Designing a minibinder for ribosomal protein mL44

A phenylalanine, right beside an aspartate on one of the target's helices, was the landmark of this site. The target was large ribosomal subunit protein mL44 from Termitoidae, possibly just one domain of it, and the binder was a 76-residue helical miniprotein. Every structure and effect here was computed, and none was measured.

Target sequence: MKQKEVGIEDPELSLEDNQELARRGETLMSEYLKYHLRVALPRFPEEGICAVHDYLMSTETLAHVSRHLGTSDIILSSDFPVEEVTLATTLKAVVGALAESSGENRAREFVRDFVLTQLAGRDVNEFWEVEDPMVTLTDILKRDGRGEPEPRLINECGCNTILASYQVAVYSDKQFIGIGYGESVSTAVEMAAHDALKRLFHTTENMKPIPFTLDVGAMSDVEFRQNLSVNEWTSAKVQNVVHC

Starting binder: MDELIRRLERLADSDDDDDRAEFRRLAREFLRYYFGDDDDDDDDDANTRARRFLLRGFENNPDSFREFLRLIRRRR

That landmark was target F114, and at the start the binder's F30, Y34, F68 and I72 gathered around it. Binder helix 3 lay across target L69, I74 and V94. Each new design was compared with the best so far, which we will call the working design.

1. We began with G57A in helix 3 and S64G in helix 4, and predicted affinity was much higher. Glycine 57 had only grazed the target, whereas alanine rested against target G70 and T71. Position 64, meanwhile, largely let go of target H68, and binder N61 gained a hydrogen bond to that histidine's backbone. A methyl group may have filled a small gap while steadying its helix, but the two mutations were not tested apart. This became the working design.

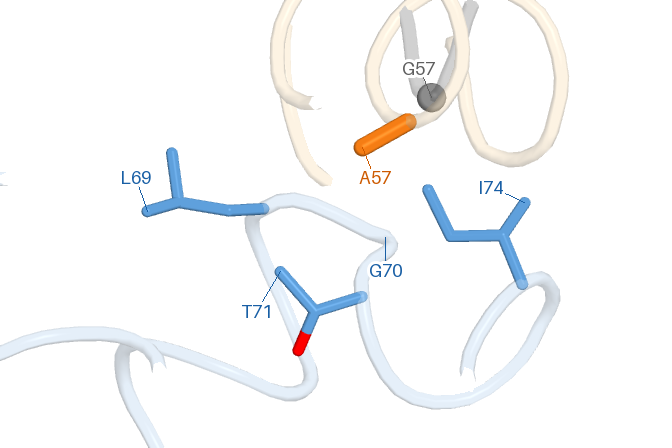
G57A beside target L69, G70, T71 and I74, with the old side chain gray, the new one orange and target residues blue. Here and below, any dashes link polar atoms that lie close in one sampled model; only those that persist from model to model count as bonds in the text.

2. Next came Y33R, A46L and F58I together, and the design ranked far lower. Binder Y33 had hydrogen-bonded to target R106 and E109, A46 had touched target L21 and A97, and F58 had leaned on target L69. The variant could not be placed reliably on the target, so we could not tell which mutation mattered. None was kept.

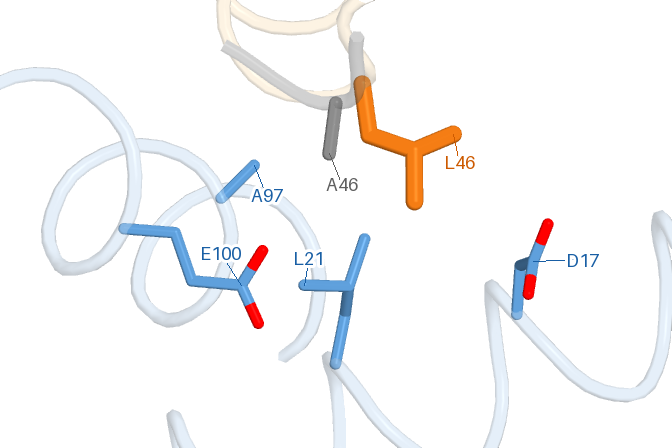
A46L near target D17, L21, A97 and E100.

3. With E67K in helix 4, the modelled interaction got much weaker. The glutamate had made no lasting contact with the target, yet reversing its charge left no dependable binding pose. The contacts did not explain this, and E67 stayed.

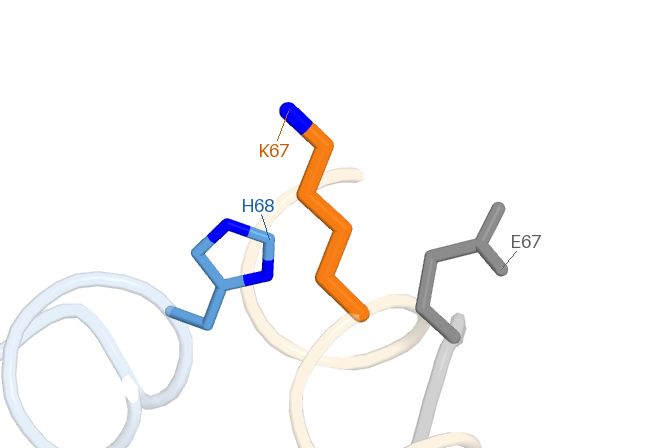
E67K near target H68, with the variant laid onto the earlier design's pose.

4. I72R, further along the same helix, was expected to reduce affinity sharply. Isoleucine had sat against target D113 and F114. You might imagine arginine pairing with that aspartate, but no convincing complex emerged. The spot probably needed a compact, nonpolar side chain beside the ring, and we kept isoleucine.

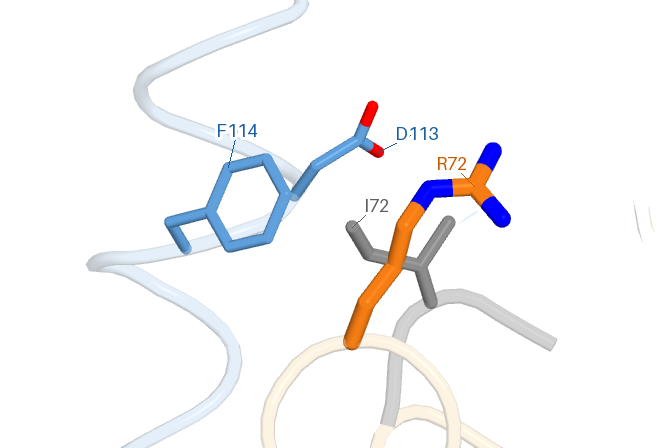
I72R beside target D113 and F114.

5. Then F65V, also in helix 4, ranked higher. The phenylalanine had hardly reached target H68. With valine, the binder's backbone hydrogen-bonded to the backbone of H68 and the residue settled against target L69, although binder N60 lost touch with target I74. The smaller side chain may have let the chains approach more closely. Valine joined the working design.

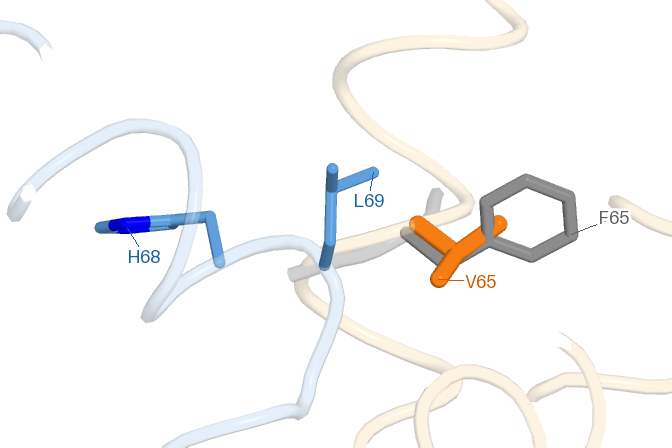
F65V beside target H68 and L69.

6. I72R was tried on this updated binder, and predicted affinity was far lower. This time there was a pose to inspect: arginine made no steady target contact, so the packing on target D113 and F114 was gone. Binder Y33 also lost a hydrogen bond to target R106. That supported a need for nonpolar packing at 72, and isoleucine remained.

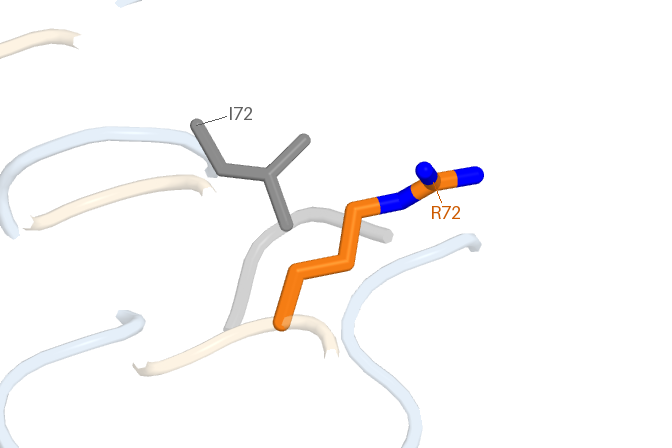
I72R, with the old binder laid onto the new pose and no target residue near enough to draw.

7. R75A, near the binder's C-terminus, made the modelled interaction much weaker. Arginine had formed a salt bridge with target D113 and touched target F212 and T213, while lying close to the like charge of target R112. Alanine touched target T117 and F212. In this setting, losing the salt bridge may have cost more than relieving the repulsion gained. The mutation was set aside.

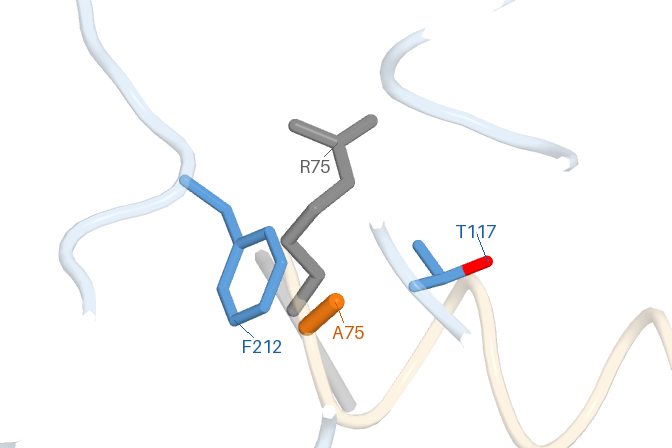
R75A near target T117 and F212, with the old binder laid onto the new pose.

8. F68L, in helix 4, was expected to enhance affinity. The binder's phenylalanine had contacted target V65, H68, L69 and F114, and leucine kept all but V65. With no new contact to account for the gain, we could only infer that leucine fitted this largely hydrophobic patch more comfortably than a rigid ring. It was carried forward.

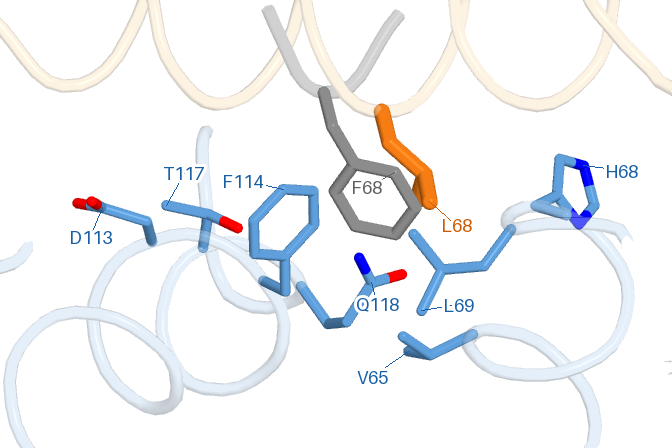
F68L among target V65, H68, L69, D113, F114, T117 and Q118.

9. A46L, N60R and R75A came as a set, and the design ranked higher. Alanine 46 had by then only brushed target L21 and A97; leucine packed against both and reached target E100. Position 60 still touched target D73, now with an opposite charge, though no salt bridge appeared. Position 75 gave up its salt bridge to target D113 and its proximity to R112, while binder R74 gained contact with target A120. Better filling at 46 might have offset a cost at 75, or the earlier F68L might have altered that cost. No mutation could be credited alone, and all three entered the working design.

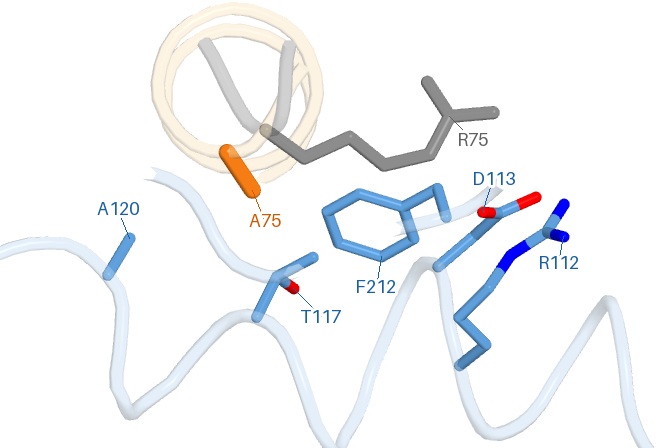
R75A near target R112, D113, T117, A120 and F212.

10. After F35S in helix 2, predicted affinity was much lower. Phenylalanine had covered target L98. Serine instead made a backbone hydrogen bond to target S102, the binder shifted, and its Y34 also came away from L98. A polar contact was apparently a poor exchange for burying that leucine, so F35 stayed.

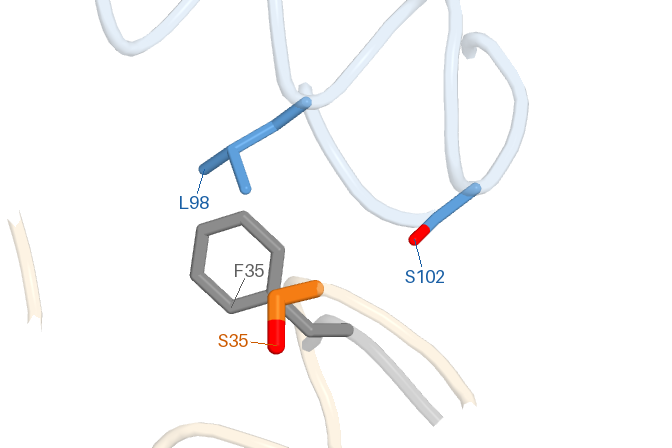
F35S beside target L98 and S102.

11. The pair R49V and A57L, both in helix 3, ranked far lower. Binder R49 had lain against target E12, and A57 against target G70 and T71, but the variant had no trustworthy pose. A gap that suited alanine may have been too tight for leucine, or the lost positive charge may have mattered. Both were dropped.

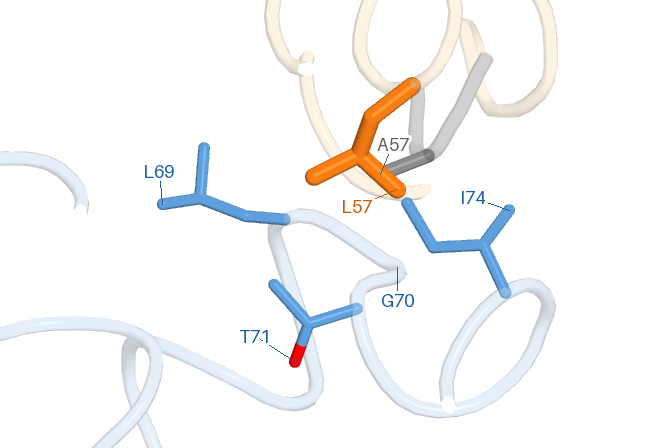
A57L beside target L69, G70, T71 and I74.

12. R56Y, V65I and L71Q together were expected to reduce affinity greatly. Tyrosine kept arginine's contact with target I74, added target I8 and P11, and hydrogen-bonded to target D10. But isoleucine 65 lacked the backbone hydrogen bond to target H68, and binder F58 lost its own to target L69. Glutamine 71 traded packing on target T117 and Q118 for a hydrogen bond to Q118. The new contacts probably could not make up for these losses, and the working design was unchanged.

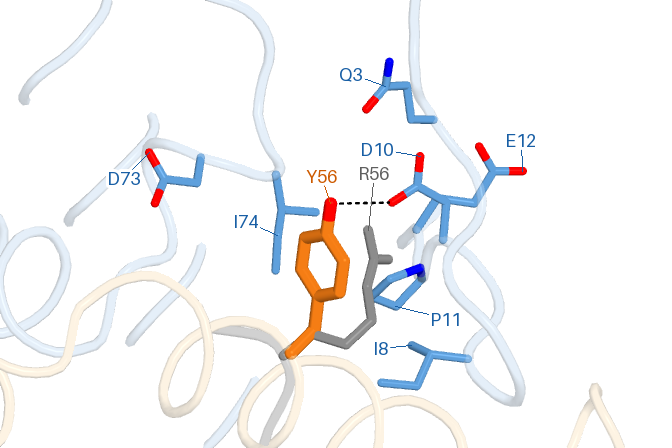
R56Y near target I8, D10, P11, E12, D73 and I74.

13. Y34F removed just a hydroxyl group from helix 2, and the modelled interaction got far weaker. Tyrosine had nestled among target L98, E109, F110, D113 and F114, hydrogen-bonding to D113. With phenylalanine the binder moved, and the ring had no stable partner. The hydroxyl seemed to anchor the whole arrangement, so we retained tyrosine.

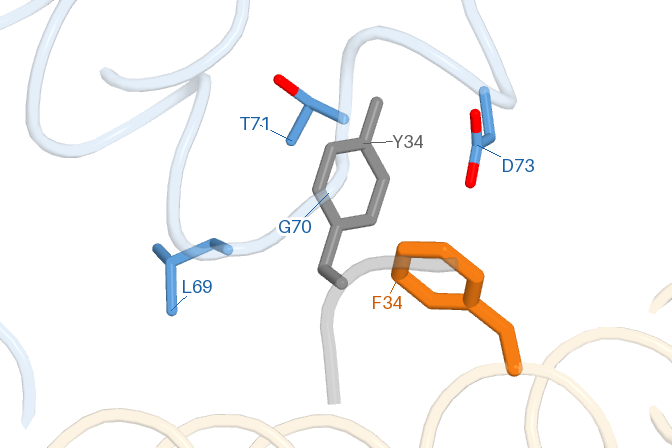
Y34F with target L69, G70, T71 and D73, the old binder laid onto the new pose.

14. For R49N, R60A and I72S combined, predicted affinity was much lower. Asparagine 49 left target E12 and only skimmed target D10. Alanine 60 still touched target D73, without a complementary charge. Serine 72 lost target F114 and scarcely reached D113 and T117. This fitted a need for nonpolar bulk at 72, although the removed arginines could share the blame. None was adopted.

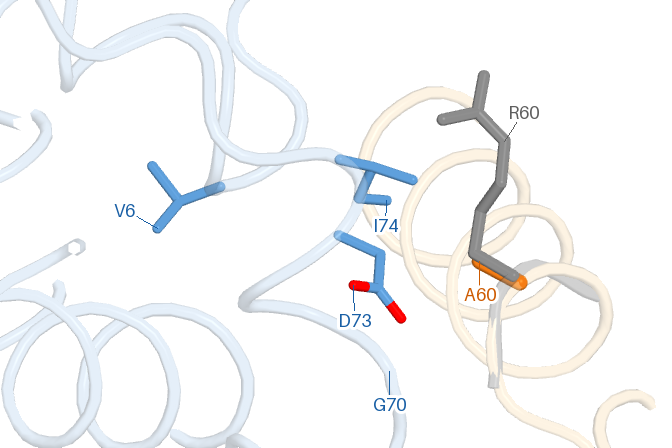
R60A near target V6, G70, D73 and I74.

15. N61D, in the loop between helices 3 and 4, ranked far lower. Asparagine had hydrogen-bonded to the backbone of target R67, and the variant yielded no credible pose. Aspartate cannot donate a hydrogen bond to a backbone carbonyl as an amide can, which may be the reason. N61 was kept.

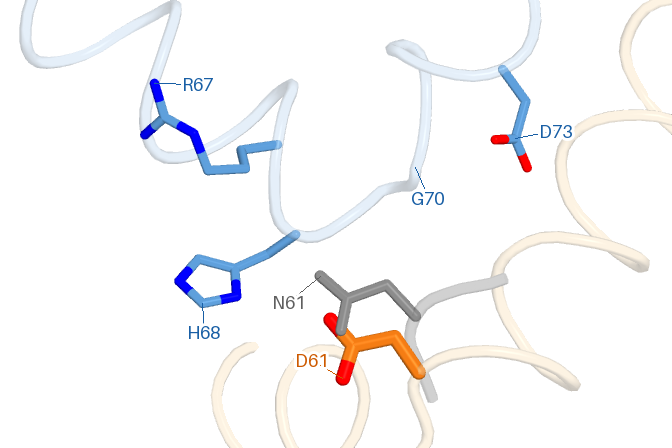
N61D near target R67, H68, G70 and D73.

The best overall was design 9, carrying A46L, G57A, N60R, S64G, F65V, F68L and R75A. It ranked far higher than the start, and its interface was predicted with confidence.

Final binder: MDELIRRLERLADSDDDDDRAEFRRLAREFLRYYFGDDDDDDDDDLNTRARRFLLRAFERNPDGVRELLRLIRRAR

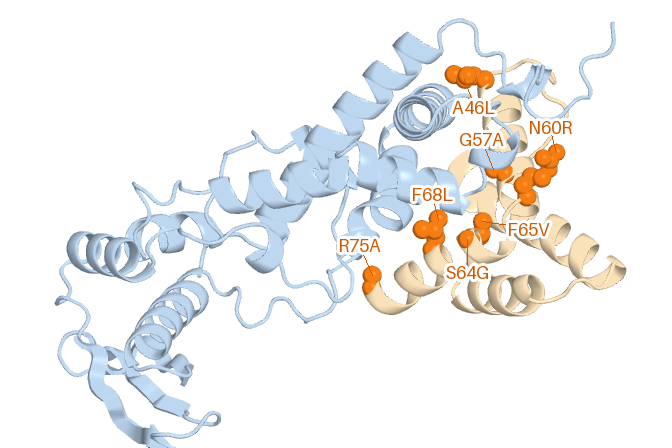
The final complex, with the target pale blue, the binder pale orange and side chains that differ from the start as orange spheres.

So what did this target want? The predictions favored hydrophobic cover around target F114 and L98, with a large nonpolar residue at binder position 35, leucine at 68, isoleucine at 72, and a tyrosine at 34 whose hydroxyl reached target D113. Binder F30, F53 and L54 added packing, though they were never varied. Along target R67 to T71, the predictions favored a close approach, with valine at binder position 65, asparagine at 61 and, from combined mutations only, alanine at 57. Leucine at 46 and arginines at 49 and 60, facing target E12 and D73, were likewise supported only in combination.

They disfavored polar or charged replacements at binder positions 35 and 72, removal of the hydroxyl at 34, aspartate at 61 and lysine at 67. Alanine at 75 was favored only alongside other mutations.